The target is a transcriptional repressor from Bacillota. The site is a mostly helical surface, bordered by loops and a strand, and the binder is a helical minibinder of 67 residues. Every structure here is computed, and every effect on binding is a call drawn from a model's assessment of the interface, with nothing measured.

Target sequence: MRKIKRKAAEILQKANLKRTAGRIALLTLLLETKAPLSGPEIAEKLSDIDFNQASIYRSLASFQEAGIVHKIESGDRASRFALCACDTKGHCHPHFICNRCGRTECLGNMSMPEINSKKLANYRIEEKEFYLRGLCDRCLAKK

Starting design: QDLFAEFLEHLPTFSDAELERWIKRLLKVPGRERDRVLRALDKRATTPEEREAENRFFKIFWRLTAQ

The two are predicted to dock like this:
């Protein structure tokens, strides 16, 4: 609780971002949850503080630009945000999306596939995305 | 032509119903174009009136994407 808030403040300081109460609360939530959260989920969980919807978006955008969070696209579901687990090597990790409950996980220990093709010689790849879709362990346990 | 240029320019003038129609249209475009529009909307919100309109937009946006 206080240790997690201190870690949130340290993350902001290291990124040269002002340590506002709203930003600390948002990062504390992401640290506690340890799973990707959608914008609506974040707004609901932070509804008890004076931190409006636009300010939540501004903070998430700033965190994404600073490399603190990354955005996970889910097609027809709300995009989700997760703390970046990887370092500064400019890499993406695969993501898992449960088709039954919508649970989304960053597979941070798994690397993106390497692509070595001469067909790509004239392209600069700026971003790679890899998604795994199926049933999560909780949905499989319920049958 | 950028269909969302009119939306971005006139954001403070829209009713909730008009915002809902624009947001439903925005949710149908590719994610990269949607992100570009959202970033542009945020950058334009510099006055108190524009920030209030941005907050109204995001309240509706989050509600629609929660479904």
């Amino acid at each position: 609780m206080r240790k997690i808030k201190r870690k949130a403040a340290e993350i902001l300081q290291k990124a040269n971002l002002k340590r506002t109460a709203g930003r600390i609360a948002l990062l504390t939530l992401l640290l506690e949850t340890k799973a990707p959260l959608s914008g609506p989920e974040i707004a609901e969980k932070l509804s008890d503080i004076d931190f409006n919807q636009a300010s939540i978006y501004r903070s998430l955008a700033s965190f994404q630009e600073a490399g603190i969070v990354h955005k996970i696209e889910s097609g027809d579901r709300a995009s989700r945000f997760a703390l970046c687990a990887c370092d500064t090597k400019g890499h993406c990790h695969p993501h898992f999306i449960c088709n039954r409950c919508g649970r989304t996980e960053c597979l941070g220990n798994m690397s993106m596939p390497e692509i070595n093709s001469k067909k790509l010689a004239n392209y600069r790849i700026e971003e790679k995305e890899f998604y795994l879709r199926g049933l999560c362990d909780r949905c499989l346990a319920k049958k | 032509q950028d269909l969302f240029a009119e939306f971005l320019e006139h954001l403070p003038t829209f009713s909730d119903a008009e915002l809902e129609r624009w947001i439903k249209r925005l949710l149908k475009v590719p994610g990269r174009e949607r992100d570009r529009v959202l970033r542009a909307l945020d950058k334009r919100a510099t006055t108190p009136e524009e920030r209030e309109a941005e907050n109204r937009f995001f309240k509706i946006f989050w509600r629609l994407t929660a479904q």

The binder faces the site with its third and fourth helices. Each candidate is built from, and compared with, the working design, meaning the best one so far. Substitutions always refer to binder residues.

The first candidate combines Asp35 to Asn, Phe58 to Trp and Ala66 to Tyr. Asp35 forms a salt bridge with the target's Lys71, Phe58 rests against its Gln53, Ala54 and Tyr57, and Ala66 meets its Pro40. Against the working design, the variant is predicted to bind more weakly and is set aside. No reliable pose emerges. The larger rings may crowd the interface, but no single substitution can be blamed.

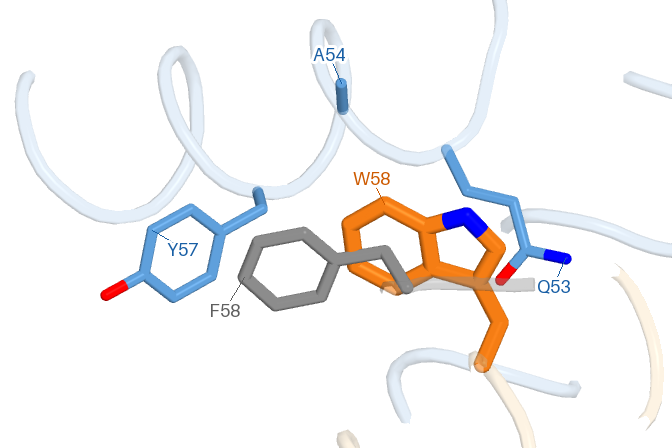
Phe58 to Trp beside the target's Gln53, Ala54 and Tyr57, with the old side chain gray, the new one orange and target residues blue. Only one of the repeated predictions is pictured each time, with dashes for its possible hydrogen bonds; some don't hold up in repeat predictions, and the text doesn't count them.

Phe58 to Ile changes only the ring lying against the target's Gln53, Ala54 and Tyr57. Predicted affinity decreases, and Phe stays. The model cannot place this variant with confidence. Ile is hydrophobic too, but its short, branched shape probably cannot cover the same surface as a flat ring.

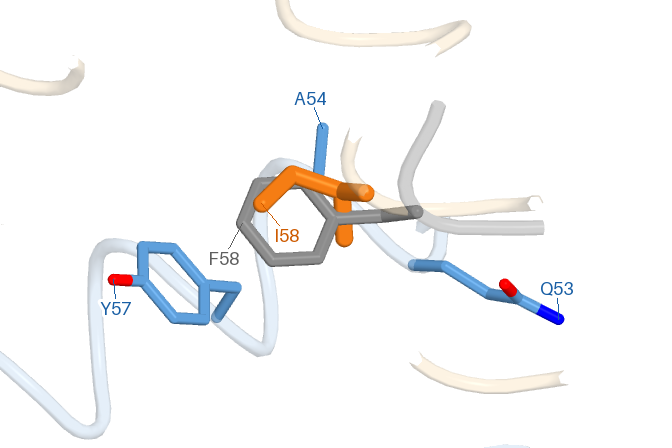
Phe58 to Ile, with the target's Gln53, Ala54 and Tyr57.

Arg51 to Trp replaces a fourth-helix residue whose positive charge sits near the target's Arg58. Modelled binding moves sharply downward, and the substitution is dropped. Removing a like-charge pair might seem helpful, but with no dependable pose the contacts offer no explanation. A rigid indole may simply fit poorly here.

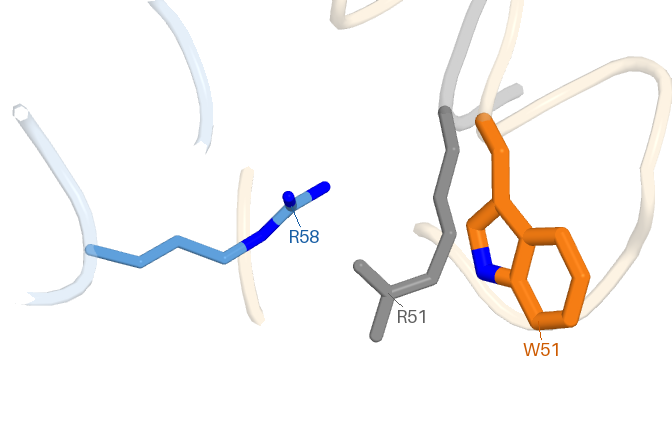
Arg51 to Trp near the target's Arg58.

Trp62 to Asn alters a fourth-helix residue that covers the target's Gly39, Pro40 and Gln53 and hydrogen bonds to that glutamine. The variant is expected to bind far more weakly than the working design, which keeps Trp. Its placement is uncertain. A small polar amide probably leaves this patch without the broad nonpolar cover it needs.

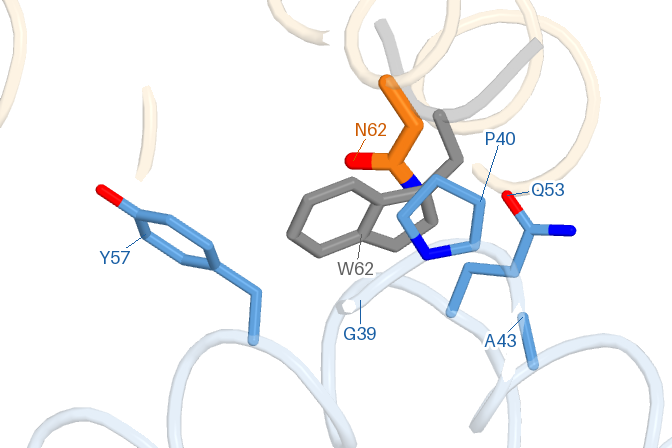
Trp62 to Asn, with the target's Gly39, Pro40, Ala43, Gln53 and Tyr57.

Leu38 to Met comes with Glu54 to Arg. Leu38 leans on the target's Tyr57, while Glu54 touches its Ala54 and pairs with its Arg58. Computed affinity falls, and neither substitution is kept. No convincing pose is found. Turning a salt bridge into a repulsion is a plausible cause, though the Met may also contribute.

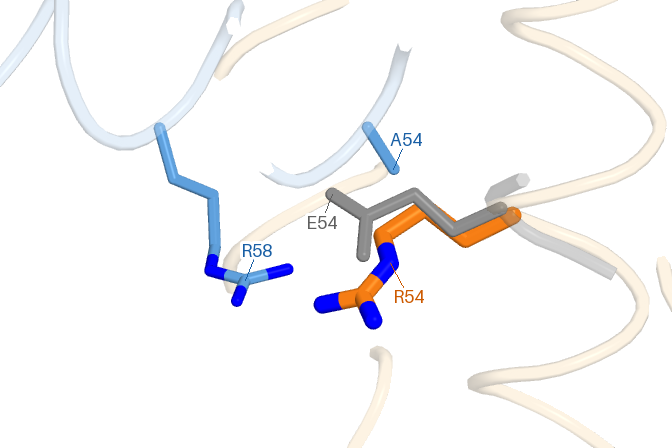
Glu54 to Arg, with the target's Ala54 and Arg58.

Thr65 to Glu lengthens a residue near the end of the fourth helix that only grazes the target's Pro40 and Ala78. The predicted direction for binding is upward, and this becomes the working design. Glu65 packs against the target's Ala78 and hydrogen bonds to its Ser79 backbone. Binder Trp62 loses its hydrogen bond to the target's Gln53 but gains contact with its Ala43 and Ile56. The longer reach seems to anchor the helix on the neighboring target loop.

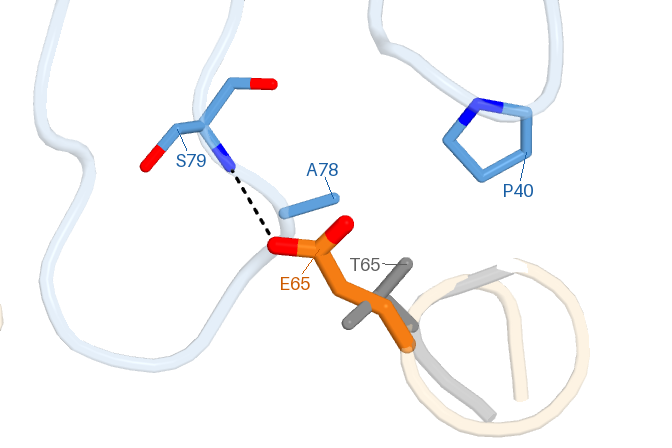
Thr65 to Glu, with the target's Pro40, Ala78 and Ser79.

Phe58 to Met puts a flexible chain in place of the ring on the target's Gln53, Ala54 and Tyr57. The variant is predicted to bind less tightly than the working design, so Phe remains. Met reaches the same residues, although a backbone hydrogen bond between binder Arg39 and the target's Tyr57 disappears. As with Ile, hydrophobicity alone appears insufficient, which suggests that the ring's shape matters.

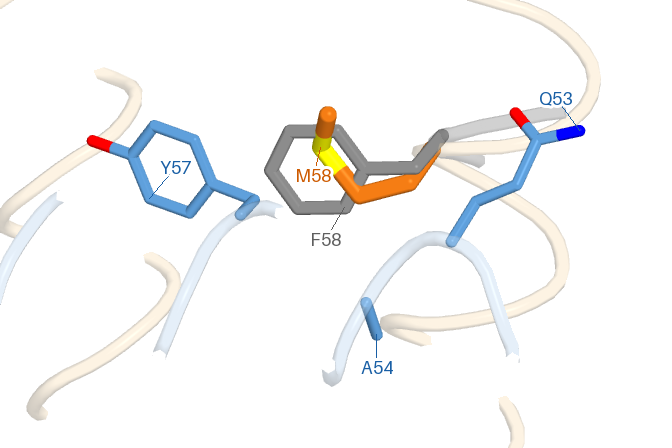
Phe58 to Met, with the target's Gln53, Ala54 and Tyr57.

Asp42 to Met is paired with Asn55 to Gln. Asp42, in the third helix, touches the target's Tyr57 and forms a salt bridge with its Arg58. Asn55, in the fourth, meets the target's Asn52 and hydrogen bonds to the backbone of its Gln53 and Ala54. Predicted affinity increases, and both substitutions are carried forward.

Met42 gives up the salt bridge but lies across the target's Tyr57, Arg58 and Ala61, and the binder backbone at Met42 and Ala45 now hydrogen bonds to that arginine. Gln55 keeps the old contacts and adds hydrogen bonds to the target's Asn52 and Gln53. These gains apparently outweigh the losses, which include binder Arg39's bond to the target's Tyr57 and binder Lys59's contact with its Gln53. The credit cannot be divided between the substitutions.

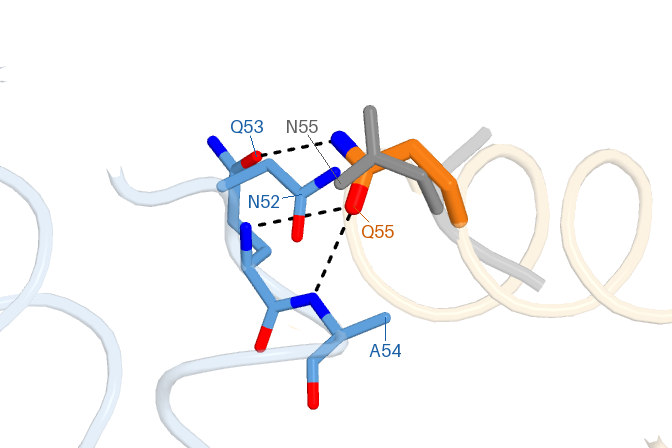
Asn55 to Gln, with the target's Asn52, Gln53 and Ala54.

Leu38 to Phe enlarges the third-helix side chain resting on the target's Tyr57. Modelled binding shows no clear movement, and Leu is retained. Phe meets the same tyrosine, and binder Lys59 regains contact with the target's Gln53. Either hydrophobic shape seems adequate here.

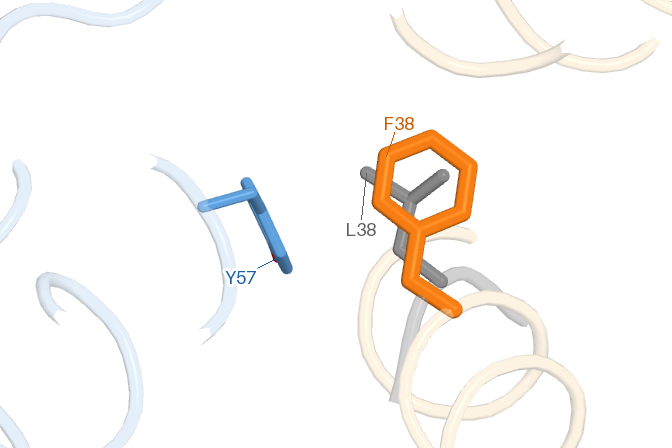
Leu38 to Phe against the target's Tyr57.

The next candidate carries Gln1 to Pro, Gly31 to Ala and Trp62 to Phe. Gln1 has no lasting target contact, Gly31 just brushes the target's Glu73, and Trp62 spans its Gly39, Pro40, Ala43, Gln53, Ile56 and Tyr57. The variant is predicted to bind more tightly and becomes the working design, with all three substitutions.

Pro1 stays clear of the target, Ala31 packs against its Glu73, and Phe62 covers the same residues as Trp did. Binder Lys59 also returns to the target's Gln53. Ala may steady the third helix and the smaller ring may seat more easily, but neither effect is isolated.

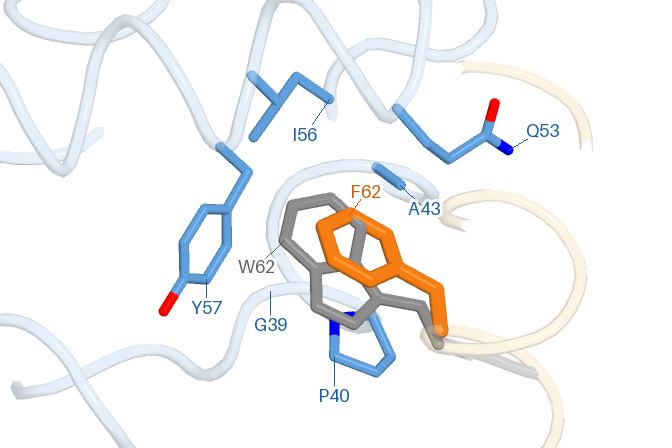
Trp62 to Phe, with the target's Gly39, Pro40, Ala43, Gln53, Ile56 and Tyr57.

Arg44 to Ile changes a third-helix residue with no persistent target contact. Computed affinity is essentially maintained, and Arg stays. Ile does not engage the target either, which probably explains why the lost charge matters little.

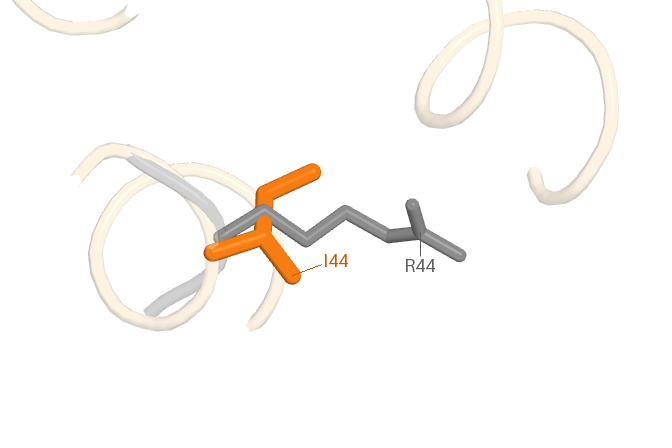
Arg44 to Ile, with no target residue close enough to draw.

Met42 to Ala, Phe58 to Leu and Glu65 to Lys come together. Met42 lies on the target's Tyr57 and Arg58, Phe58 on its Gln53, Ala54 and Tyr57, and Glu65 on its Pro40 and Ala78. Predicted binding heads steeply downward, and the candidate is discarded. It has no trustworthy pose. Reduced packing around the target's Tyr57 and the reversed charge could each contribute.

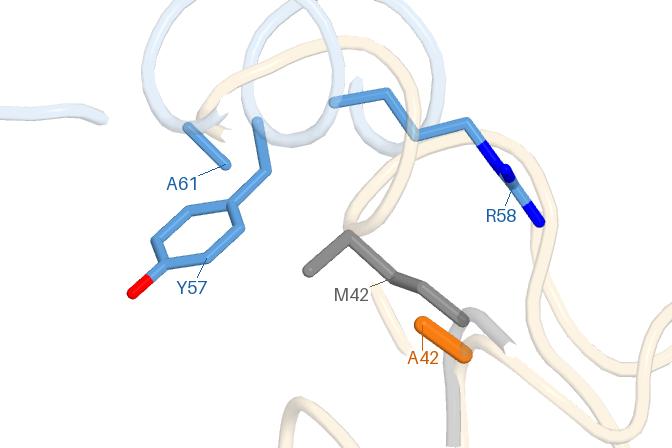
Met42 to Ala, with the variant laid onto the earlier design's pose beside the target's Tyr57, Arg58 and Ala61.

Arg25 to Ala shortens a second-helix residue that makes no regular contact with the target. The variant and the working design are expected to bind about equally, so Arg remains. Ala also stays off the interface and, as a good helix former, is probably easy to accommodate.

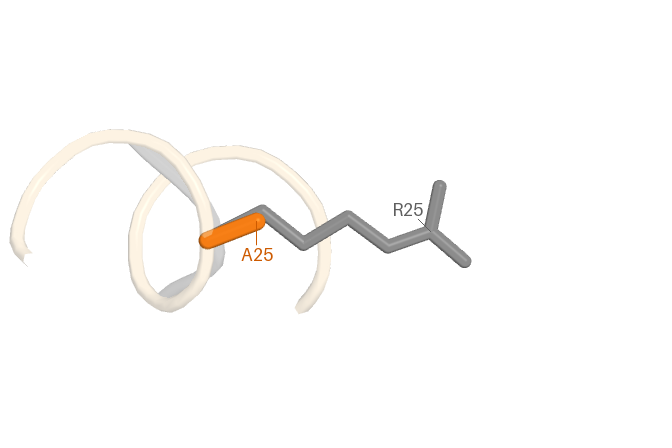
Arg25 to Ala, with no target residue near enough to show.

Leu3 to Pro alters a loop residue near the binder's N terminus that does not engage the target. Predicted affinity holds roughly level, and Leu is kept. Pro makes no stable contact either. Binder Asp35 is no longer close to the like charge of the target's Glu73, without evident benefit.

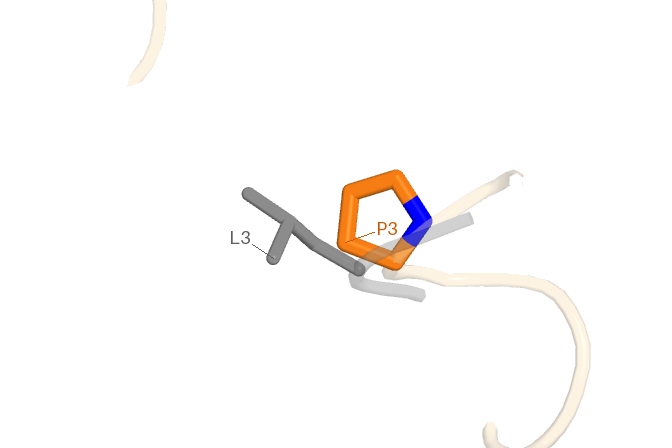
Leu3 to Pro, with no target residue within drawing range.

Glu50 to Gln neutralizes a fourth-helix residue with no consistent partner on the target. Modelled binding moves neither up nor down appreciably, and Glu stays. Gln finds no partner either, so this charge seems incidental to the interface.

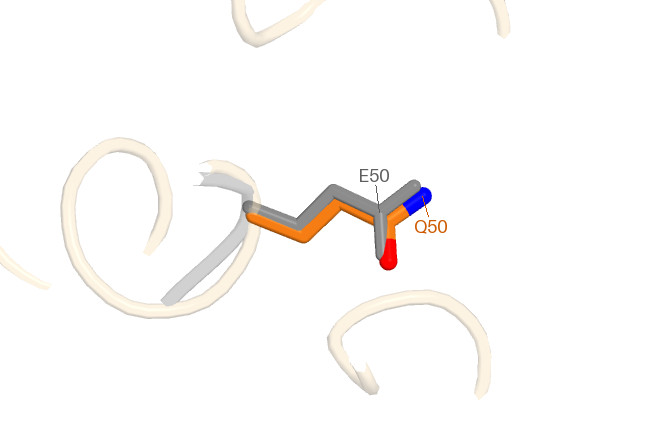
Glu50 to Gln, with no target residue close enough to appear.

Another candidate combines Ala31 to Lys, Arg51 to Glu and Phe58 to Ser. Ala31 touches the target's Glu73, Arg51 lies against its Arg58 despite their like charges, and Phe58 covers its Gln53, Ala54 and Tyr57. The variant is predicted to bind much more weakly than the working design and is dropped. The model settles on no reliable pose. Both new charges look complementary on paper, but any benefit could be masked by losing the Phe58 ring, and the effects cannot be separated.

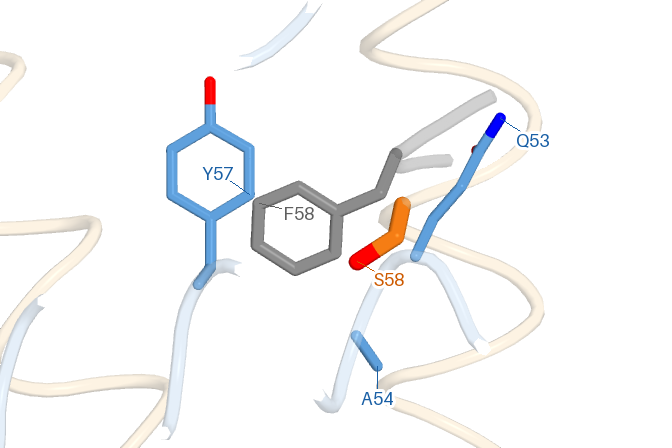
Phe58 to Ser, with the target's Gln53, Ala54 and Tyr57.

Met42 to Arg accompanies Phe62 to Met. Met42 packs against the target's Tyr57 and Arg58, and Phe62 fills the patch running from its Pro40 to its Ile56 and Tyr57. Computed affinity decreases, and neither substitution is adopted.

Arg42 keeps the backbone hydrogen bond and touches the target's Arg58 and Ala61, but leaves its Tyr57, while Met62 no longer reaches its Ile56. Binder Leu38 also loses the target's Tyr57, which binder Phe61 and Glu65 now contact, and binder Glu54 stops packing against the target's Arg58. Poorer packing and an added positive charge beside that arginine are both plausible causes.

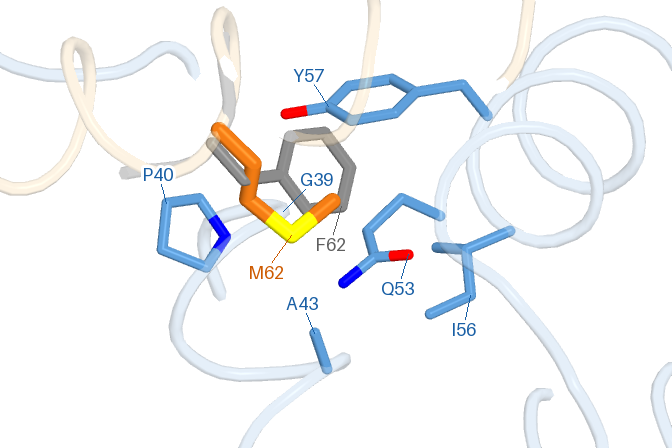
Phe62 to Met, with the target's Gly39, Pro40, Ala43, Gln53, Ile56 and Tyr57.

Asp35 to Ser replaces a third-helix acid that pairs with the target's Lys71 but also sits near its Glu73. Predicted binding shows no real shift, and Asp is retained. Ser hydrogen bonds to the same lysine. That bond, together with relief from the nearby negative charge, may offset the lost salt bridge.

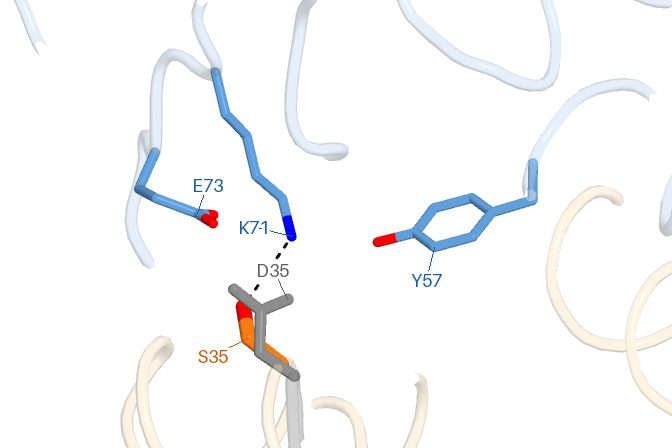
Asp35 to Ser, with the target's Tyr57, Lys71 and Glu73.

Pro30 to Ser, in a loop, comes with Glu49 to Arg, in the fourth helix. Neither original residue has a lasting target contact. The variant is predicted to bind about as well as the working design, which stands unchanged. Neither new side chain engages the target, and the loss of the like-charge contact between binder Asp35 and the target's Glu73 again brings no clear gain.

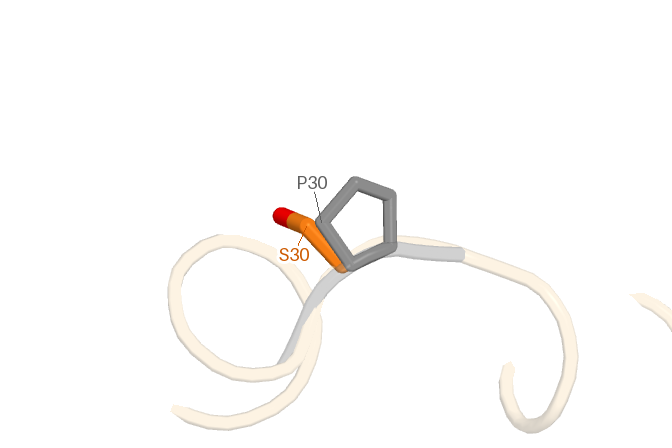
Pro30 to Ser, with no target residue near enough to draw.

The best design overall carries Gln1 to Pro, Gly31 to Ala, Asp42 to Met, Asn55 to Gln, Trp62 to Phe and Thr65 to Glu. It is predicted to bind far better than the starting design, and its interface is modelled with confidence.

Final design: PDLFAEFLEHLPTFSDAELERWIKRLLKVPARERDRVLRALMKRATTPEEREAEQRFFKIFFRLEAQ

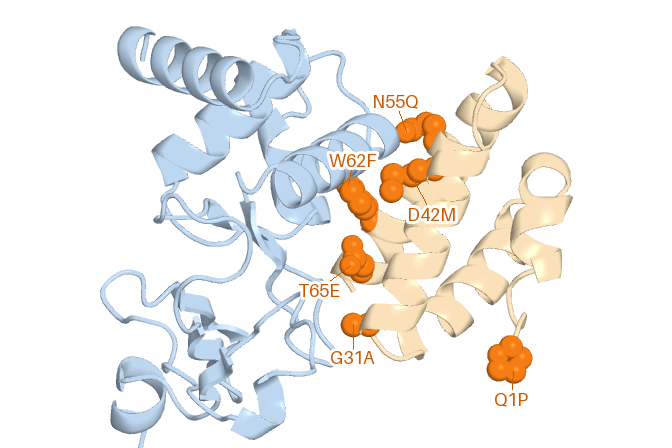
The whole final complex, with the target pale blue, the binder pale orange and side chains that differ from the start as orange spheres.

The predictions favor a binder built around two aromatic residues on its fourth helix. Position 58 prefers Phe against the target's Gln53, Ala54 and Tyr57: Ile and Met each weaken predicted binding, as do combinations containing Trp, Leu or Ser. Position 62 suits Phe or Trp over the target's Pro40 and Ile56, while Asn is strongly disfavored. From the third helix, Leu or Phe at 38 and Met at 42 add hydrophobic cover on the target's Tyr57.

Around this core, the predictions favor Glu65 reaching the target's Pro40 and Ala78, and Gln55 hydrogen bonding to its Asn52 and Gln53. Gln55, Met42, Phe62 and Ala31 are supported only as parts of combinations. Binder Glu54 and Arg39 form salt bridges with the target's Arg58 and Glu65 respectively, and position 35 can meet its Lys71 with Asp or Ser.

The changes to avoid are shrinking the aromatic anchors, placing Trp at 51 and, more tentatively, introducing positive charge at 42, 54 or 65. The substitutions tried at binder positions 3, 25, 30, 44, 49 and 50, away from the interface, leave predicted binding about the same.